The surface covered by this nanobody lay across two helices and an adjoining loop of a three-helix bundle dimerization domain-containing protein from Microbacterium. It combined exposed hydrophobic side chains with polar and acidic ones. All structures and outcomes described here are a model's predictions, plausible but never verified by measurement.

Target sequence: MSATNPHDEYEALLYATERLLRRFPDVAEEAILQLIAGEVATFDHAKFRDYVPVLVEGRVRRQLQRTARGTAADTLLAS

Starting nanobody, numbered sequentially rather than by an antibody scheme: QVQLVESGGGLVQAGGSLRLACIASGRTSNIFVMAWFRQAPGKEREFVAAIITIIGSTYYGESVKGRFTISRDNAKNTVYLQMNRLKPEDTAVYFCAAGNNVSKREILSGGGYFWGQGTQVTVSS

Modelled complex:
């Protein structure tokens, strides 16, 4: 099913959210939700929205994987 | 760039019920929290209820817990506030609020929201 319908995009984001919460149980739910909200905002003006939930999930997952490896924490401490 | 329109307010006798609705329009893709606040004459604005729209988690103020229920329409940017067992002290202007900060502190504080114009609820004894 295409994600161009707002209802379909919302459901896809719901499932993406559930997958991320399950995959990163040691990360606070609030933090994951805030990352998802921030990434959705980057697509606010996108004309072609079919892959927005997939792209959001991928971006949040990669960011969480980097943080789990300690790279983001080291960078923040250095600044 | 988000417009919020409340409806469903009115006059009701103590013990009665009302259902408020808030419809969000405009740039709604960034709305992750919808909430209700209320303000009685001469009082500070008070948190009533909130819902995190993606996961359905809800929060309630102590004075309304067990009597009010916040819910959303799965297909729409609409939230409802079902108000049961209304008391005269529930009399206030009820404001819909929408935002994207999902931390509990920010949800309860009322900062960082877009606001509706409000709908009057009057509970007579």
């Amino acid at each position: 099913m295409s994600a161009t319908n707002p209802h379909d995009e919302y459901e896809a984001l719901l499932y993406a959210t559930e997958r991320l919460l399950r995959r990163f149980p040691d990360v606070a739910e609030e933090a994951i939700l805030q990352l998802i909200a921030g990434e959705v905002a980057t697509f606010d003006h996108a004309k072609f929205r079919d892959y927005v939930p997939v792209l959001v999930e991928g971006r949040v997952r990669r960011q969480l994987q980097r943080t789990a490896r300690g790279t983001a924490a080291d960078t923040l401490l250095a600044s | 760039q988000v417009q919020l329109v409340e409806s469903g307010g009115g006059l009701v006798q103590a013990g009665g019920s009302l259902r408020l609705a808030c419809i969000a329009s405009g740039r709604t893709s960034n709305i992750f929290v919808m909430a209700w606040f209320r303000q009685a004459p001469g009082k500070e604005r008070e948190f009533v209820a909130a819902i995190i729209t993606i996961i359905g988690s809800t929060y309630y103020g102590e004075s309304v817990k067990g009597r009010f229920t916040i819910s959303r329409d799965n297909a729409k940017n609409t939230v409802y506030l079902q108000m049961n067992r209304l008391k005269p002290e529930d009399t206030a202007v009820y404001f819909c609020a929408a935002g994207n900060n999902v931390s509990k502190r920010e949800i309860l504080s009322g900062g960082g929201y877009f606001w509706g114009q409000g709908t009057q609820v009057t509970v007579s004894s």

At the start, CDR1 reached the target's loop at Asp44 and His45 and its helical surface from Ile36 to Ala41. CDR2 covered the target's Tyr10, Leu14, Thr17 and Leu33, while CDR3 met Leu33 and Gln34. This design was the first running best.

According to the prediction, the F32Y mutant bound worse than the running best. The binder's Phe32, in CDR1, had rested against the target's Ile36, Ala37 and Val40, and with tyrosine the complex could not be placed reliably. That nonpolar patch probably offered the added hydroxyl no partner.

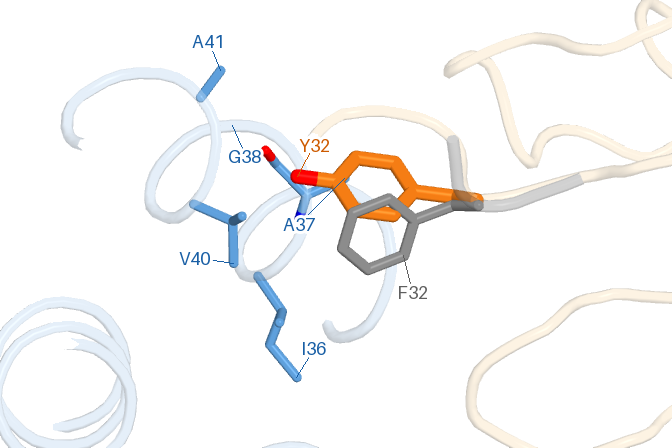
F32Y overlaid on the earlier pose near Ile36, Ala37 and Val40, with the old side chain gray, the new one orange and target residues blue. In every panel, a dashed line is a polar contact in that particular model; only those that persist from model to model count as bonds in the text.

With R27K+S103Y, predicted binding was diminished. Arg27 in CDR1 had formed a salt bridge with the target's Asp44 and leaned on His45, while Ser103 in CDR3 only grazed Glu30 and Gln34. The mutant had no dependable pose, and neither edit could be blamed individually.

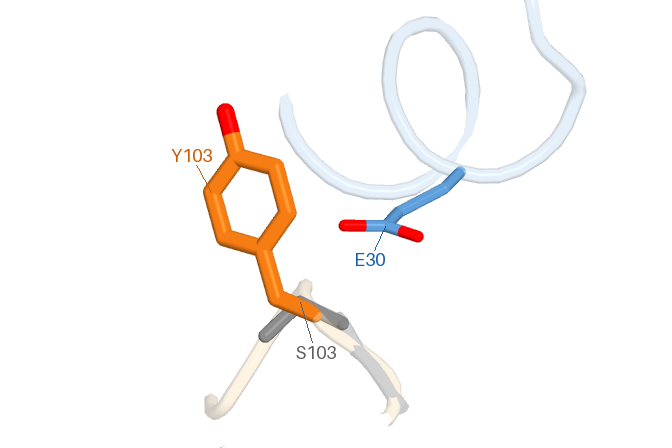
S103Y overlaid on the earlier pose, beside the target's Glu30.

The N101V mutant was a predicted regression from the running best. Asn101 in CDR3 had made only glancing contact with the target's Gln34, yet valine left the binder's position uncertain. So faint a contact did not explain the loss.

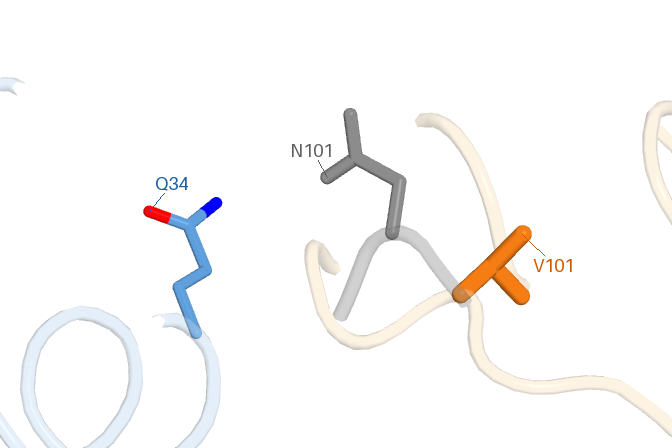
N101V beside the target's Gln34.

Versus the running best, R27F was predicted to bind worse. Phenylalanine could not reproduce the arginine's salt bridge to the target's Asp44, and no convincing complex emerged. An uncharged ring may have been a poor substitute beside that acid.

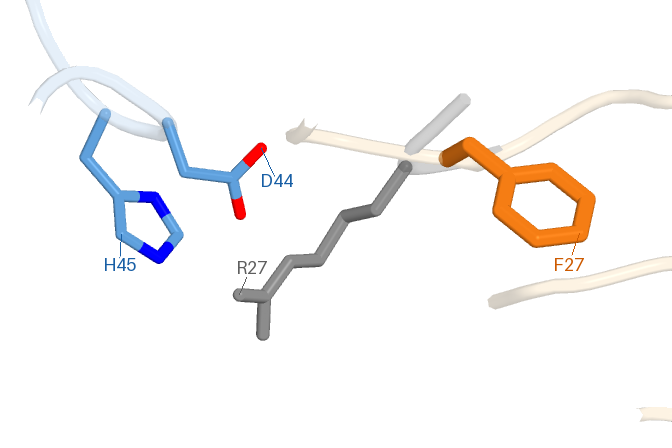
R27F overlaid on the earlier pose, with the target's Asp44 and His45.

In the prediction, the S29W mutant bound better than the running best. Ser29 in CDR1 had hydrogen-bonded to the target's Asp44; tryptophan also made that bond and additionally lay against Arg49. An indole can donate a hydrogen bond while offering a broad face to an arginine, which probably suited this loop. S29W was carried forward.

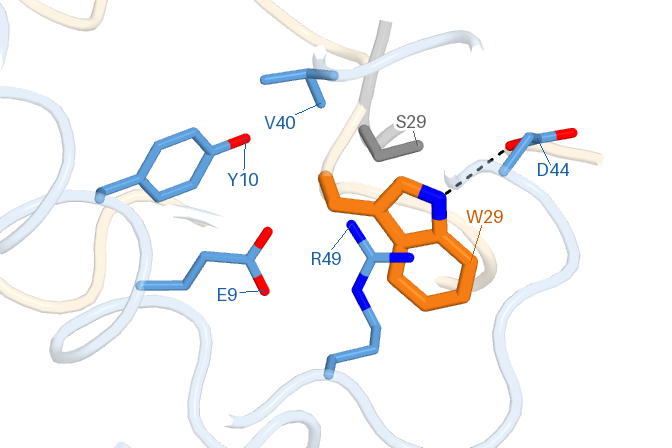
S29W among the target's Glu9, Tyr10, Val40, Asp44 and Arg49.

In the presence of R27K, modelled binding was enhanced. The binder's Arg27 had held a salt bridge to the target's Asp44 and, by now, a hydrogen bond to His45, whereas lysine merely brushed Asp44. Those losses did not explain a gain, though with Trp29 present the salt bridge seemed dispensable. The running best became S29W+R27K.

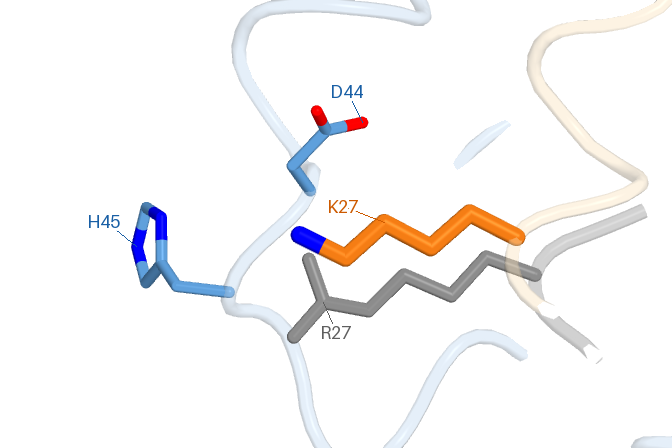
R27K with the target's Asp44 and His45.

N30S registered as a predicted step back from the running best. Asn30 in CDR1 had been hydrogen-bonding to the target's Asp44, and serine hardly reached it. The shorter side chain probably could not span the gap.

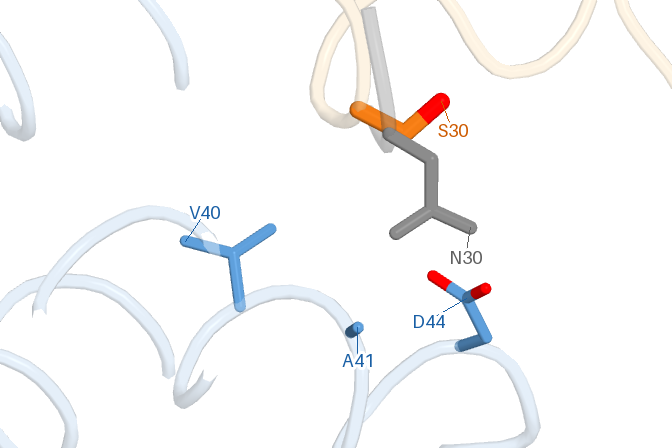
N30S near the target's Val40, Ala41 and Asp44.

Against the running best, T28G+I52P was expected to bind far worse. Thr28 in CDR1 had shared a backbone hydrogen bond with the target's Tyr10, and Ile52 in CDR2 had sat against Leu33. No trustworthy pose remained. Glycine loosens a backbone and proline constrains it, so either loop might have changed shape.

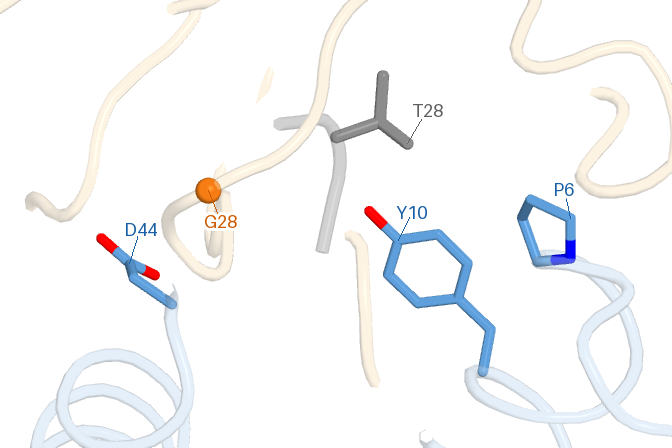
T28G overlaid on the earlier pose, with the target's Pro6, Tyr10 and Asp44.

The model had the I55T mutant binding about as well as the running best. Ile55 in CDR2 had touched the target's Glu29 and Leu33. Threonine kept only Leu33, which the binder's Ile54 now also reached, perhaps compensating for the smaller side chain. The edit was not retained.

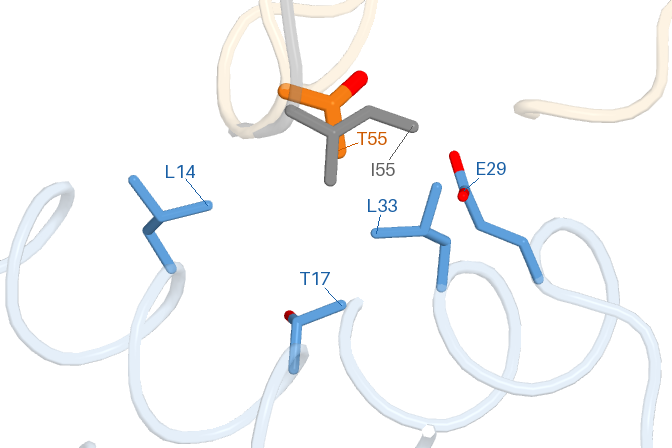
I55T with the target's Leu14, Thr17, Glu29 and Leu33.

With N100S+N101E, predicted binding fell sharply. In CDR3, Ser100 preserved the backbone hydrogen bond to the target's Gln34, and Glu101 skimmed Gln34 as asparagine had. Elsewhere, the binder's Ile55 lost touch with Glu29. These small shifts did not account for so large a drop, and the two edits could not be separated.

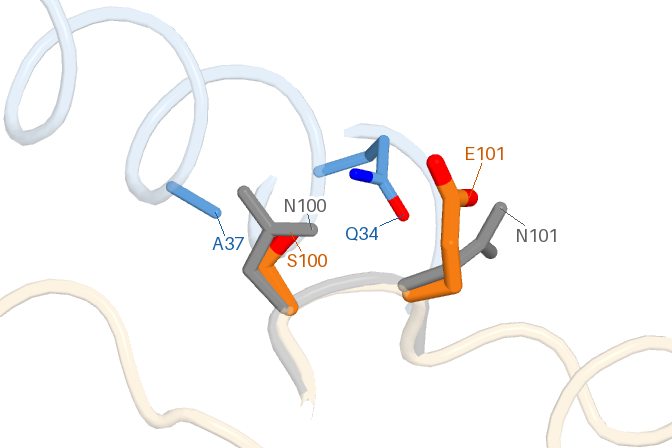
N100S+N101E beside the target's Gln34 and Ala37.

T28S came out as a large predicted regression from the running best. The binder's Thr28 had shared a backbone hydrogen bond with the target's Tyr10, but serine made no consistent contact. The binder's Trp29 also lost its bond to Asp44, and Ile54 came away from Leu14. Removing one methyl group had distant effects, suggesting that threonine's branched side chain helped hold CDR1 in shape.

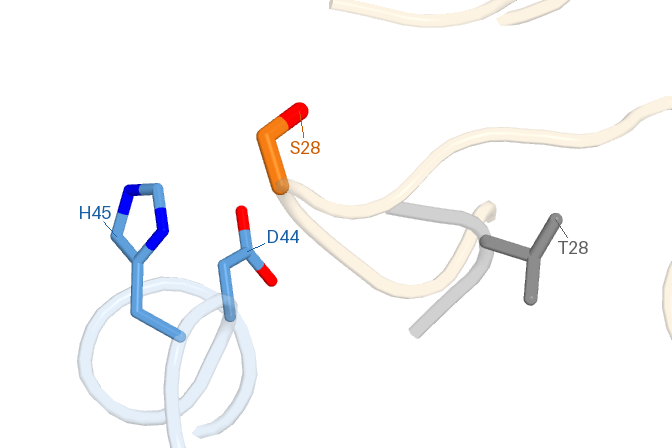
T28S near the target's Asp44 and His45, with the old binder overlaid on the new pose.

Compared with the running best, I54Q+N100T was predicted to bind far worse. Ile54 in CDR2 had lain on the target's Leu14 and Thr17, and Asn100 had made the backbone hydrogen bond to Gln34. The model could not settle on a complex. A polar amide may have fitted the greasy patch badly, though threonine could equally have disturbed CDR3.

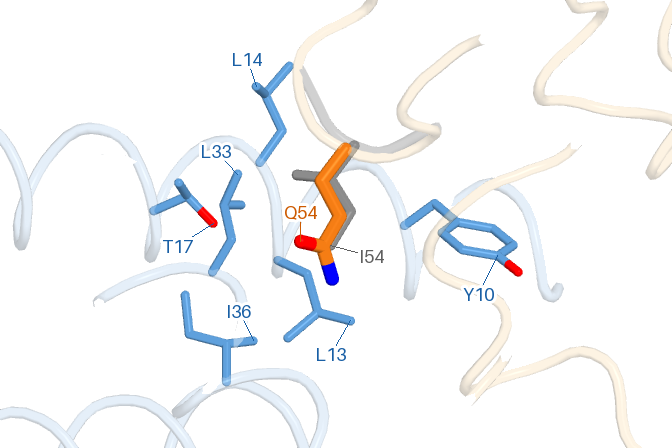
I54Q overlaid on the earlier pose, among the target's Tyr10, Leu13, Leu14, Thr17, Leu33 and Ile36.

According to the prediction, the N101Y mutant bound far worse than the running best. Asparagine's faint contact with the target's Gln34 gave way to an ill-defined pose. Since valine had also done poorly, Asn101 may have mattered more to the shape of CDR3 than to direct contact.

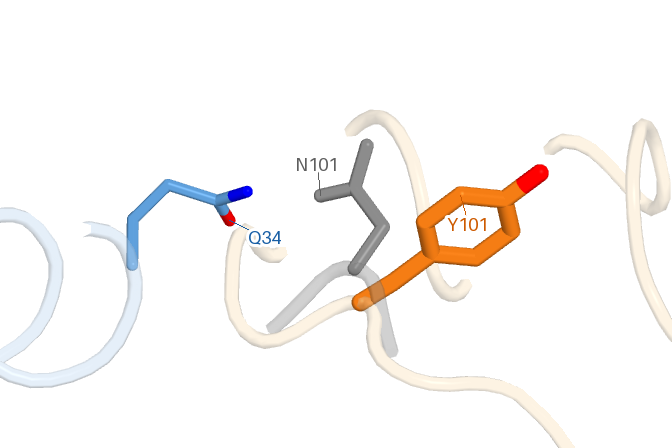
N101Y beside the target's Gln34.

In the presence of I55R, modelled binding was essentially unaffected. Arginine kept the isoleucine's contacts with the target's Glu29 and Leu33, reached Leu21 and formed a salt bridge with Glu29. The cost of desolvating and ordering a long charged side chain may have cancelled those additions. Ile55 stayed in the running best.

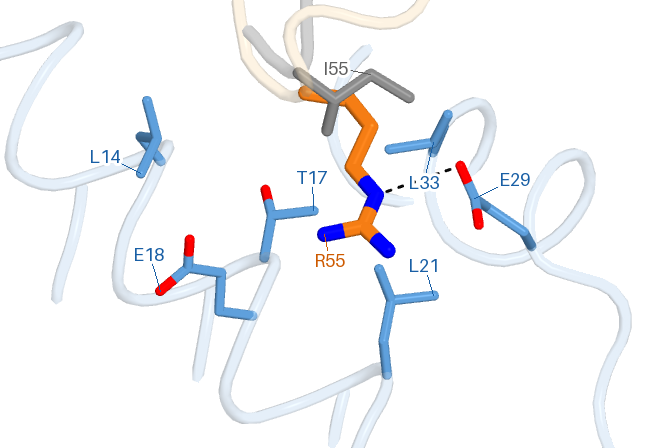
I55R with the target's Leu21, Glu29 and Leu33.

F32Y+S57N amounted to a steep predicted regression from the running best. The binder's Phe32 had covered the target's Ile36, Ala37 and Val40, while Ser57 in CDR2 lay just within reach of Glu29. The mutant could not be positioned with any certainty. Tyrosine was the likelier cause, having done harm alone, but S57N may have contributed.

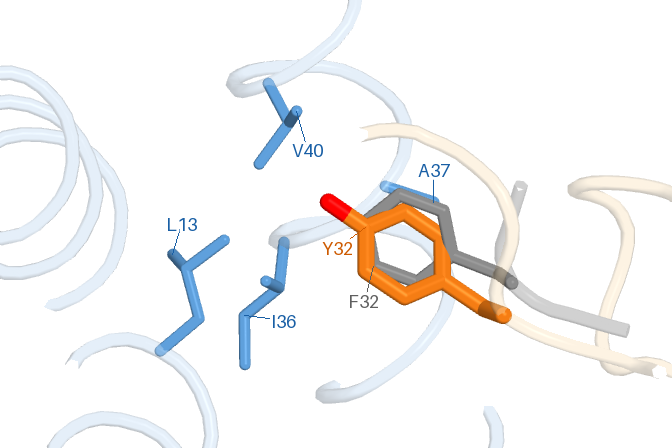
F32Y with the target's Leu13, Ile36, Ala37 and Val40.

Versus the running best, I54L+I55D was expected to bind far worse. The two CDR2 isoleucines had covered the target's Leu14, Thr17, Glu29 and Leu33, and without them no credible pose was found. Aspartate might have been repelled by Glu29, or leucine's different branching might have spoiled the fit.

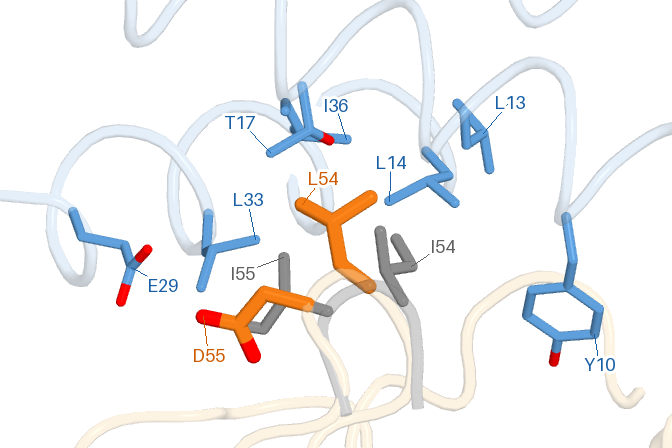
I54L+I55D overlaid on the earlier pose, with the target's Leu14, Thr17, Glu29 and Leu33.

As modelled, the T53M+S103Y mutant bound better than the running best. In CDR2, Thr53 had by now only grazed the target's Tyr10, whereas methionine nestled against it. In CDR3, tyrosine replaced serine's marginal contacts by spreading over the target's Glu30, Ala31 and Gln34. The binder's framework shifted too: Asn74 met Tyr10 and Asn77 met Pro6, while Arg72 left Tyr10.

Both larger side chains plausibly filled underused space, although neither was tested alone. S103Y had earlier accompanied R27K in a poorer mutant that lacked Trp29 and Met53, so context evidently mattered. Both edits joined the running best.

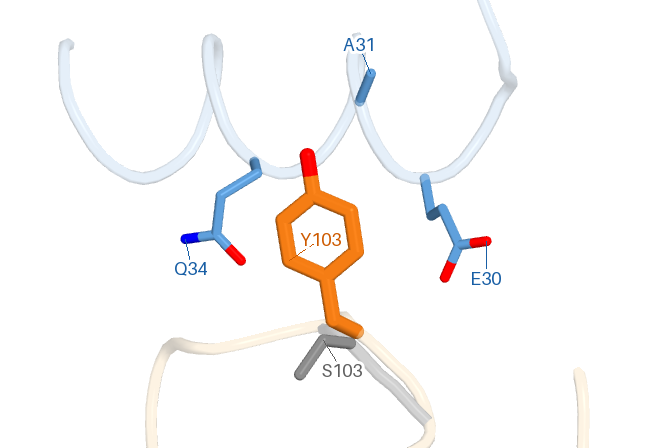
S103Y against the target's Glu30, Ala31 and Gln34.

With N101S, predicted binding was greatly diminished. Serine made a hydrogen bond to the target's Gln34, which asparagine had scarcely contacted, and the binder's Phe32 gained contact with Leu13. The added contacts did not explain the loss, which again suggested a structural role for Asn101.

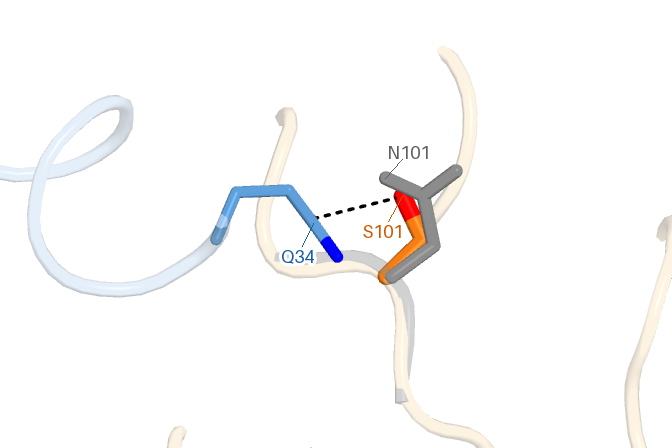
N101S beside the target's Gln34.

The best design overall carried R27K+S29W+T53M+S103Y. It was predicted to bind far better than the starting nanobody, with moderate confidence in the modelled interface.

Final sequence: QVQLVESGGGLVQAGGSLRLACIASGKTWNIFVMAWFRQAPGKEREFVAAIIMIIGSTYYGESVKGRFTISRDNAKNTVYLQMNRLKPEDTAVYFCAAGNNVYKREILSGGGYFWGQGTQVTVSS

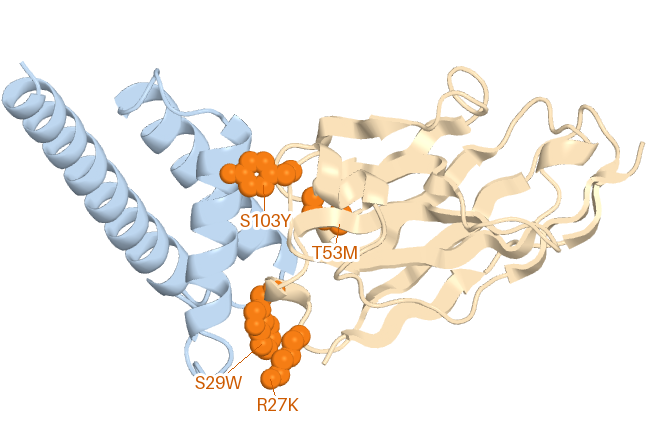
The whole final complex, with the target pale blue, the binder pale orange and the side chains that differ from the start as orange spheres.

Taken together, the predictions favored nonpolar coverage of the target's helices, with hydrogen bonds around it. On the binder, that meant Phe32 over Ile36, Ala37 and Val40, Ile54 over Tyr10, Leu13 and Leu14, and Val102 over Glu30, Leu33 and Gln34. Met53 against Tyr10 and Tyr103 across Glu30, Ala31 and Gln34 were favored as a pair. The target's Gln34 also took backbone hydrogen bonds from the binder's Asn100 and Val102. At the target's loop, the preference was for hydrogen-bond donors long enough to reach Asp44: Asn30, and Trp29, whose ring also met Arg49. With Trp29 present, lysine was preferred to arginine at binder position 27.

The predictions argued against tyrosine at binder position 32, phenylalanine at 27, serine at 30, and trimming Thr28. They also argued for keeping Asn101, since every mutant that replaced it fared worse despite its minimal contact. Ile54 and Asn100 were changed only in paired edits, all unfavorable, so the case for keeping them was less direct. Position 55 tolerated threonine or arginine, but aspartate there remained suspect, and a new salt bridge to the target's Glu29 brought no predicted gain.